# A minibinder against a VLRF1 release factor domain

The surface this binder covers is mostly exposed β-strand, where valines, threonines and glycines lie among a few acidic residues and short loops. It belongs to the Actinobacteria/chloroflexi VLRF1 release factor domain-containing protein from Actinomycetota. The 64-residue minibinder meets it with its own strands and loops.

Target sequence: MSRTVEVAPARLERWVEGFAARHDGATRADVPGSFVLTGGDGSTATGEPFDHARIGVVLVRRGGHAVGRDEGGDLVAHTCGTAYVQGRTKKGGWSQQRYARRRGNQADGVIDKVSELALRHLEPGSVDALVLGGDRRMAEQVLDDDRLAHLRDLPRRTLWDLPDPRFAVLEEAARRARAIRITLEDASDRG

Starting binder sequence: GYDLSKLVVKEVESEEEAKRIAREIAEKNPKYAAYFEEAGKFFLGLVYEKKTGKIVAIFKYRIA

This is the structural model for those sequences.
Amino acid sequence: MSRTVEVAPARLERWVEGFAARHDGATRADVPGSFVLTGGDGSTATGEPFDHARIGVVLVRRGGHAVGRDEGGDLVAHTCGTAYVQGRTKKGGWSQQRYARRRGNQADGVIDKVSELALRHLEPGSVDALVLGGDRRMAEQVLDDDRLAHLRDLPRRTLWDLPDPRFAVLEEAARRARAIRITLEDASDRG
Amino acid sequence: GYDLSKLVVKEVESEEEAKRIAREIAEKNPKYAAYFEEAGKFFLGLVYEKKTGKIVAIFKYRIA
Repeated sequence: MSRTVEVAPARLERWVEGFAARHDGATRADVPGSFVLTGGDGSTATGEPFDHARIGVVLVRRGGHAVGRDEGGDLVAHTCGTAYVQGRTKKGGWSQQRYARRRGNQADGVIDKVSELALRHLEPGSVDALVLGGDRRMAEQVLDDDRLAHLRDLPRRTLWDLPDPRFAVLEEAARRARAIRITLEDASDRG
Repeated sequence: GYDLSKLVVKEVESEEEAKRIAREIAEKNPKYAAYFEEAGKFFLGLVYEKKTGKIVAIFKYRIA
């Protein structure tokens, strides 16, 4: 049985003490970028830190968006806004509407706006890692902008369960993104 | 085969088995590496993704 929890870096030591008490000790092994705790009962806790000094955060949903740069736990630059979708014109009737639908709308106005905010706040060389959140498809569309190629290859973490982005949500996303994600696996003989 | 899209944790019957399986995974796909260590009561064969550091498999053998 596998489950995942988030542990703030400052609380890891206390969390490990709890794991050790529940699982007959804890022995840590490290690889580059992750660690595993093994209990004497065979249970494991696999930790994935996200401890990059400078992270960019891009949150986008229909109901709102937020883009920010977090340095060492402080948001040093940000913009939050509400997604806006232009209405159709009343002139031209069915033919214009049909033509627009047939071409497909590959550019969403909110997608373009968020891409522009990411260019502003997350310039090449300004961040070491990227956090994406909100609506998965919209976030992926934002990164399809060729001007954001510098963000695509960065280490990445995702948060798909956030409410509509406002500043408080952006702050929470930045904080949660820096949590150690721990995957717990109870001993295999529990069946 | 193992489906490494989710973390694989498996107890094995020997240290040699842990090594063999982890090595086979890393040899078949160069994005993975294998690492071996005694961790308390267990010998571990770990497989992790080189680029991200994400552990994708743990093969463990009880030694104590």

All structures and binding effects here are computed, not measured. Mutations are always in the binder, and each trial builds on the best design so far, called the reference.

## Trial 1: F42M and Y48R

Both positions lie in strand 3, where F42 rests on target T38 and G42, and Y48 covers target V31 and P32. The pair is expected to weaken the complex.

M42 keeps only target T38, while R48 hydrogen-bonds to the target P32 backbone but leaves V31. Binder A39 gains a backbone hydrogen bond to target T38, and binder K41 loses its salt bridge. Lost aromatic coverage may outweigh the new bonds.

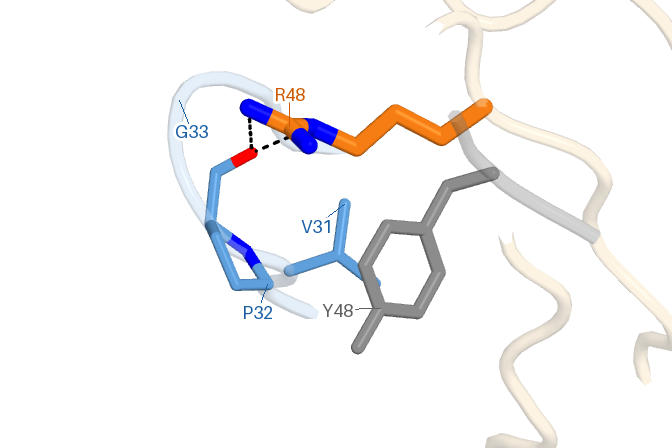
Y48R beside target V31, P32 and G33, with the old side chain gray, the new one orange and target residues blue. Dashes in these pictures mark polar contacts in a single prediction; some don't hold up in repeat predictions, and the text doesn't count them.

## Trial 2: A39F and I55V

A39 in strand 2 touches target T27, and loop residue I55 nestles among target V31, S34, F35, V36 and T46. Predicted engagement is greatly reduced relative to the reference.

No reliable bound arrangement emerges. Phenylalanine may crowd its site, or valine may underfill the space left by isoleucine.

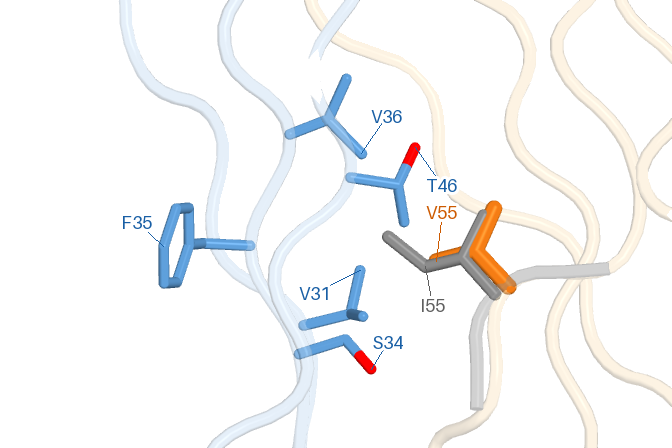
I55V among target V31, S34, F35, V36 and T46.

## Trial 3: A39L and L46S

A39 sits against target T27, and L46 in strand 3 against target V36. Should the binder carry both mutations, its predicted affinity falls sharply.

The variant cannot be placed with confidence. Extra bulk at 39 and a lost hydrophobic contact at 46 are both plausible causes.

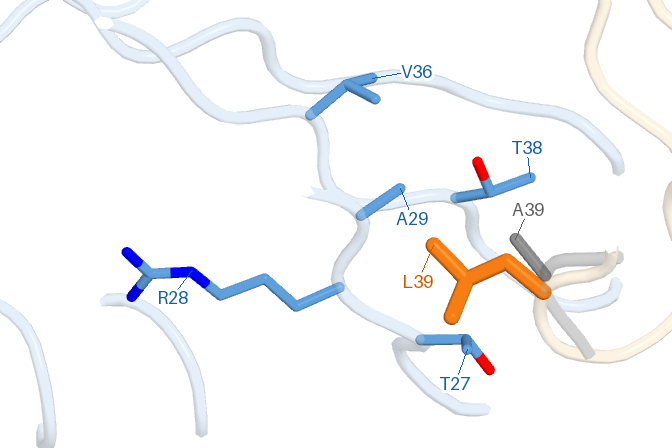
A39L, laid onto the reference pose, near target T27, A29, V36 and T38.

## Trial 4: F42N

A small amide replaces the ring that covers target T38 and G42. The computed verdict is reduced binding.

N42 only grazes target T38, and neighboring binder K41 loses its contacts with target D24 and G40. Glycine leaves the target backbone exposed here, which probably suits a broad ring better than a short polar group.

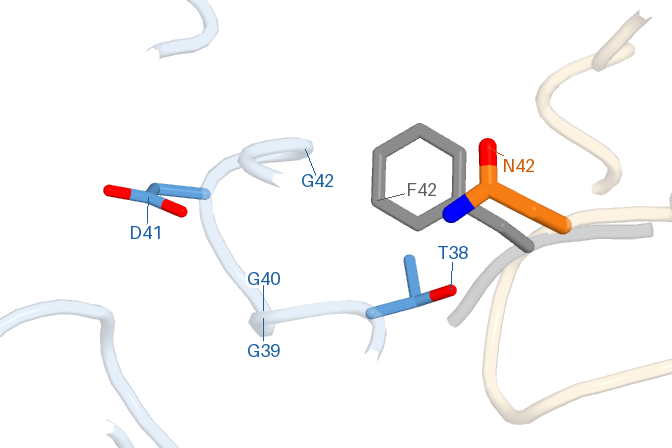
F42N beside the target stretch from T38 to G42.

## Trial 5: I55T and I58G

I55 fills the patch around target V31 and V36, while I58 in strand 4 touches target V36 and T44. Once both mutations are introduced, the modelled interaction weakens greatly.

The binder finds no dependable position. Both changes remove hydrophobic surface, and glycine may also loosen the strand, but their effects cannot be separated.

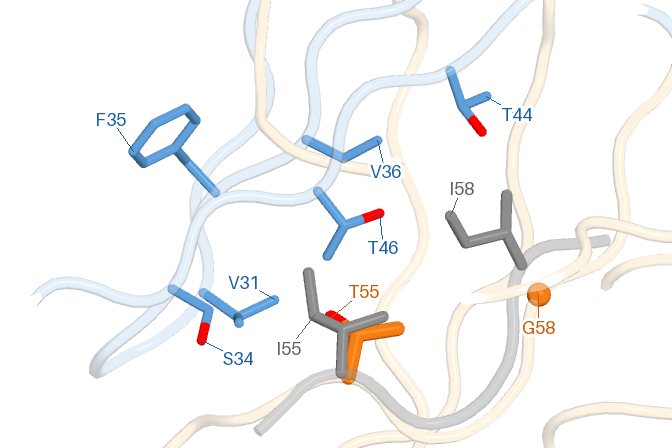
I55T and I58G, laid onto the reference pose, near target V31, V36, T44 and T46.

## Trial 6: K60R

K60 in strand 4 donates a hydrogen bond to the backbone of target G42. If arginine is introduced, the prediction is severe impairment.

The charge is preserved, yet the binding mode becomes uncertain. The site may depend on the reach and compact tip of lysine, which a broad guanidinium group does not reproduce.

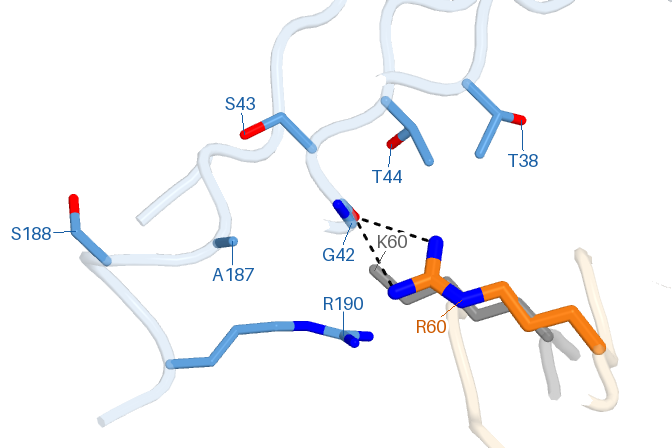
K60R near target T38, G42, S43, T44 and A187.

## Trial 7: Y48W and R62T

Y48 lies over target V31 and P32, and R62 in strand 4 hydrogen-bonds to the target G40 backbone. These mutations are expected to weaken the complex substantially.

There is no trustworthy pose to inspect. Tryptophan may be too large for its site, and threonine is probably too short to make arginine's bond.

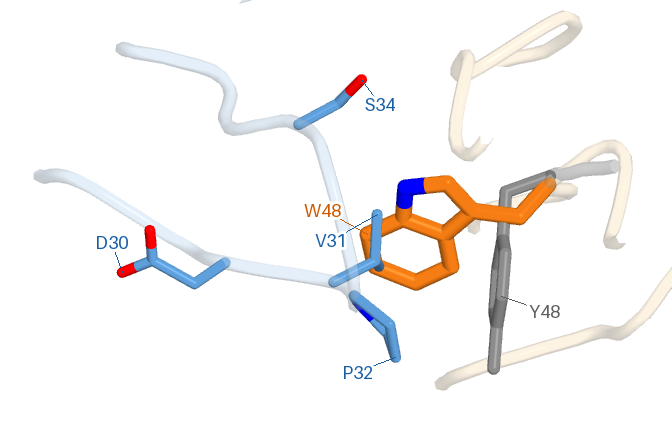
Y48W, laid onto the reference pose, beside target D30, V31, P32 and S34.

## Trial 8: F42A

The ring against target T38 and G42 is cut back to a methyl group. Modelled engagement drops far below that of the reference.

The binder no longer docks convincingly. Methionine and asparagine still reach target T38 and their variants lose less, suggesting that this position needs enough side chain to span the gap.

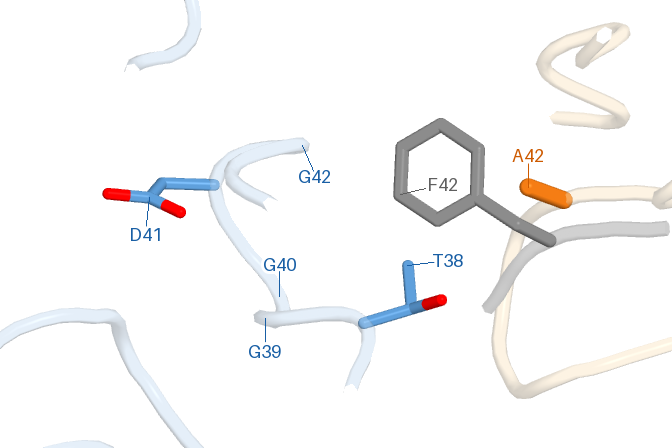
F42A with target T38, G39, G40, D41 and G42.

## Trial 9: I55Q

Glutamine replaces the isoleucine that contacts target V31, S34, F35, V36 and T46. Should the binder carry I55Q, its affinity is predicted to fall steeply.

No well-defined complex results. The likely cost is putting a polar amide into a largely nonpolar patch that a branched hydrocarbon fits well.

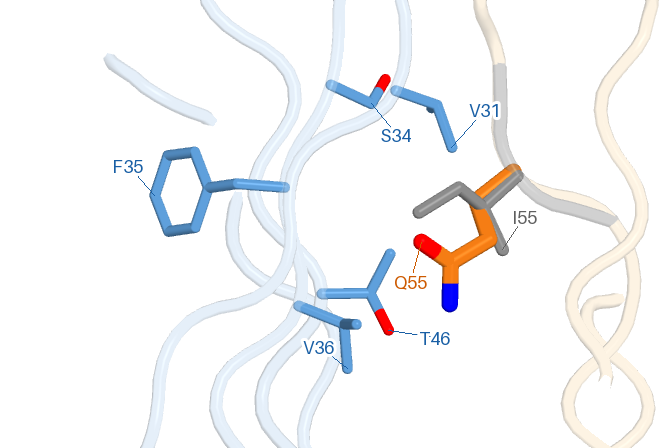
I55Q, laid onto the reference pose, among target V31, S34, F35, V36 and T46.

## Trial 10: K41R

Loop residue K41 forms a salt bridge with target D24 and touches target G40. The computed verdict on K41R is essentially unchanged binding, so the starting design remains the reference.

R41 keeps both contacts and adds a hydrogen bond to the target G40 backbone. That bond seems to be worth little, perhaps because water competes for it.

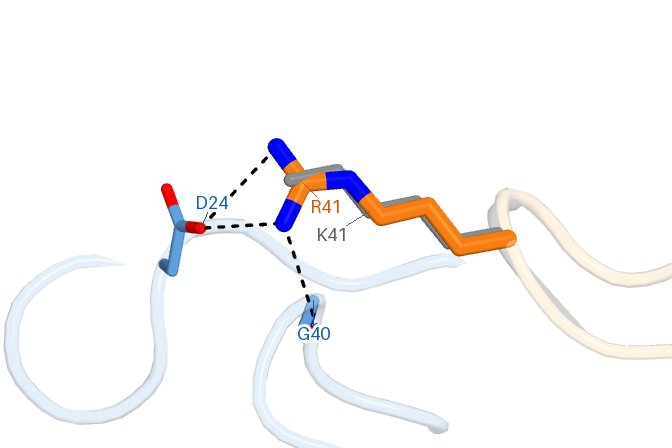
K41R beside target D24 and G40.

## Trial 11: L46F and R62K

L46 leans on target V36, and R62 bonds to the backbone of target G40. Once this pair is introduced, the predicted interaction weakens markedly.

The binder's placement is unresolved. A rigid ring may not fit where leucine does, or lysine may fail to replace arginine's bond.

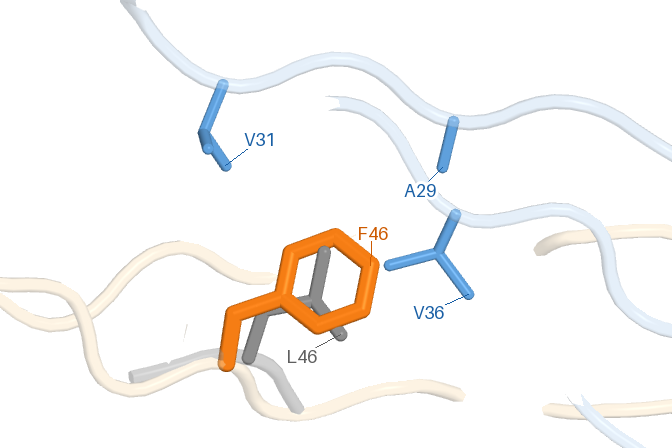
L46F near target A29, V31 and V36.

## Trial 12: E37Q and G40F

E37 in strand 2 rests on target A29, while the binder's own G40, in a loop, brushes target T27. If both mutations are introduced, binding is expected to be severely impaired.

No credible docking is found. A large ring in place of glycine could strain the loop, although a contribution from E37Q cannot be excluded.

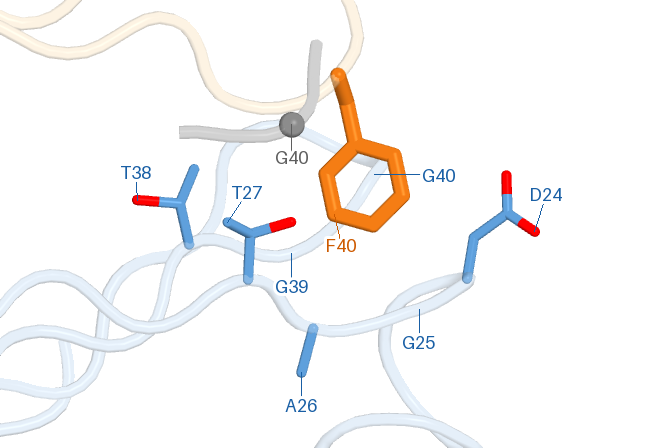
Binder G40F near target D24 to T27 and T38 to G40.

## Trial 13: E27K and N29D

E27 in helix 1 and N29 in the following loop have no lasting contact with the target. The pair is expected to strengthen the complex, and both mutations enter the reference.

Neither new residue makes steady contact either, so the interface does not explain the gain. An effect on the binder's own fold or charge distribution is possible.

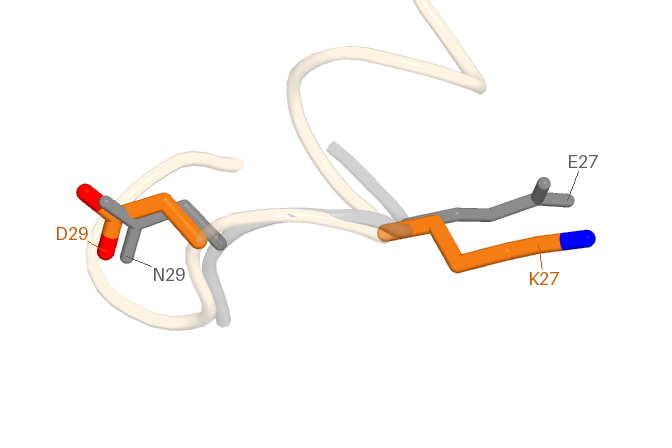
E27K and N29D, with no target residue close enough to be drawn.

## Trial 14: E37S and K41D

E37 contacts target A29, and K41 pairs with target D24. Predicted engagement improves relative to the reference, and both mutations are carried forward.

S37 just skims target A29, and D41 has no stable target partner. These thinner contacts do not account for the improvement, but they suggest that the salt bridge is dispensable.

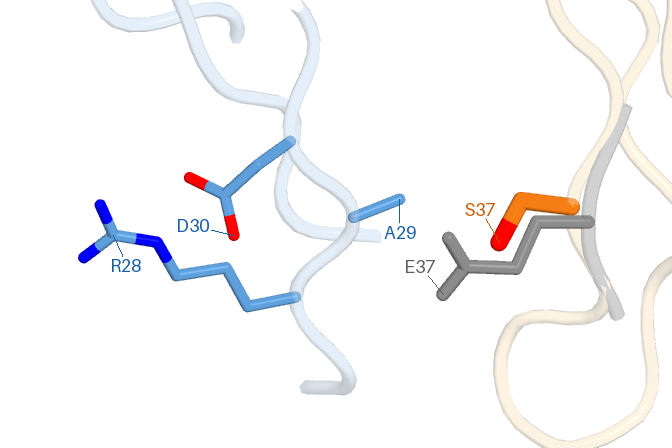
E37S beside target R28, A29 and D30.

## Trial 15: Y35Q

Y35 in strand 2 lies against target V31. Should the binder carry glutamine here, its predicted affinity rises, and Y35Q joins the reference.

Q35 still touches target V31 and adds a hydrogen bond to the target D30 backbone. Binder L46 now reaches target V31 too, while binder I55 leaves target S34. Glutamine probably helps by bonding to the target strand while preserving the packing.

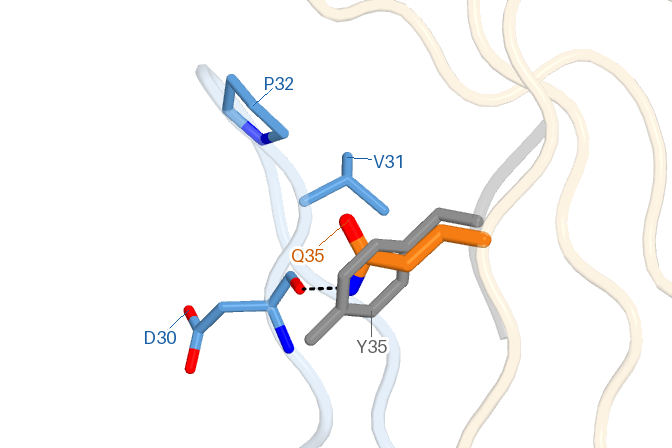
Y35Q beside target D30, V31 and P32.

## Trial 16: G40L

Binder G40, which lightly touches target T27, gains a branched side chain. The modelled verdict is reduced binding, and glycine stays.

L40 brushes target D24, G25, T27 and T38 to G40 without settling against any. Together with the variant carrying G40F, this suggests that the loop needs glycine's small size or backbone freedom.

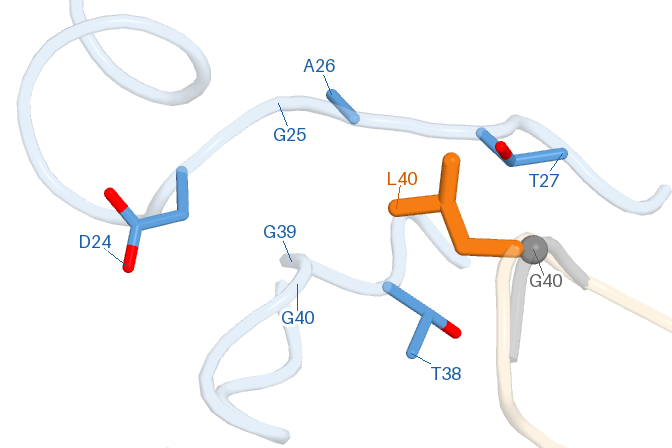
Binder G40L near target D24 to T27 and T38 to G40.

## Trial 17: Y48H and K54T

Y48 covers target V31 and P32, and loop residue K54 lies against target E48. Once both mutations are introduced, the computed interaction weakens greatly.

Both new residues keep the same partners. Binder A39 loses target T27, while binder I55 and I58 pick up target S34 and V36, respectively. These shifts hardly explain so large a drop, which may reflect a smaller, more polar ring or the loss of positive charge near target E48.

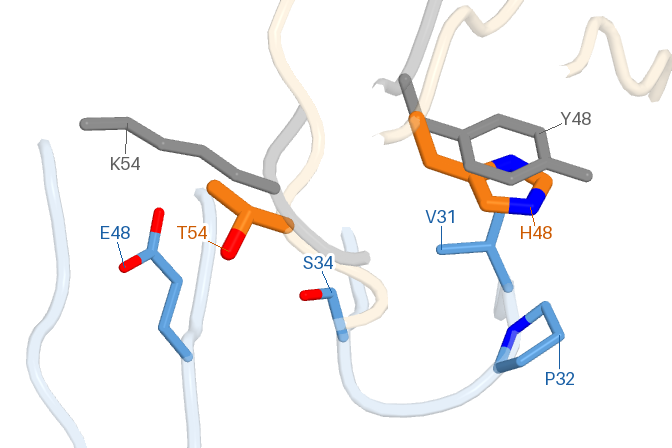
Y48H and K54T with target V31, P32, S34 and E48.

## Trial 18: V9E

V9 in strand 1 sits against target E185. If glutamate is introduced, the predicted result is severe impairment.

The binder shifts, E9 holds no steady target contact, and binder I58 loses target T44. Repulsion between the new carboxylate and target E185 is a likely cause.

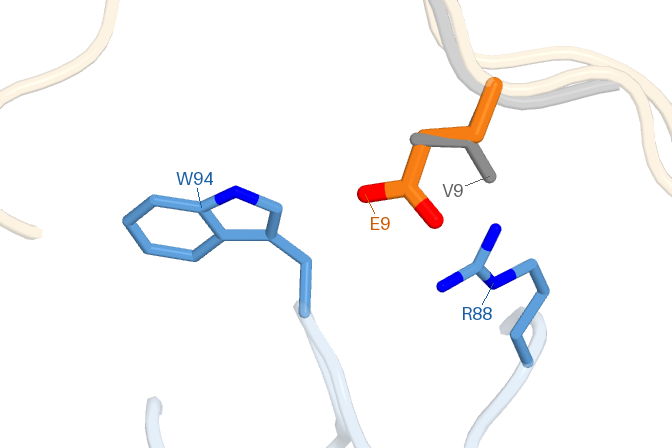
V9E, with the old binder laid onto the new pose and target R88 and W94 drawn.

## The final design

The best design is the one from trial 15, carrying E27K, N29D, Y35Q, E37S and K41D. It is predicted to bind far better than the start, and its interface is modelled with confidence.

Final binder sequence: GYDLSKLVVKEVESEEEAKRIAREIAKKDPKYAAQFSEAGDFFLGLVYEKKTGKIVAIFKYRIA

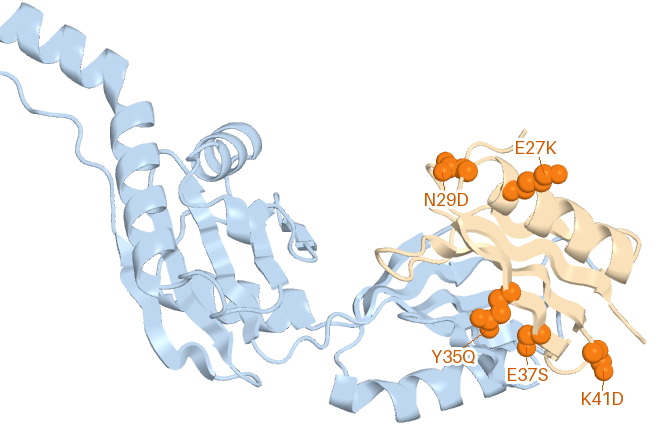
The whole final complex, with the target pale blue, the binder pale orange and side chains that differ from the start as orange spheres.

## What this target wants from a binder

The predictions favor a closely fitted hydrophobic center, with binder L46 and I55 on target V31 and V36, and binder I58 on target T44. Aromatic rings flank it, binder F42 over target T38 and G42, and binder Y48 over target V31 and P32. Single mutations support F42 and I55 directly, whereas the evidence for L46, Y48, I58 and the small A39 comes only from paired changes.

The favored polar contacts reach the target backbone, from glutamine at binder position 35 to target D30 and from lysine at 60 to target G42. The salt bridge to target D24 appears optional, since serine at binder 37 with aspartate at 41 is preferred. Binder K27 and D29 are also favored as a pair, for reasons the contacts do not reveal.

On the binder, the predictions argue against shrinking F42, placing a polar side chain at 55, adding bulk at G40, swapping K60 for arginine, or putting an acid at position 9, opposite target E185.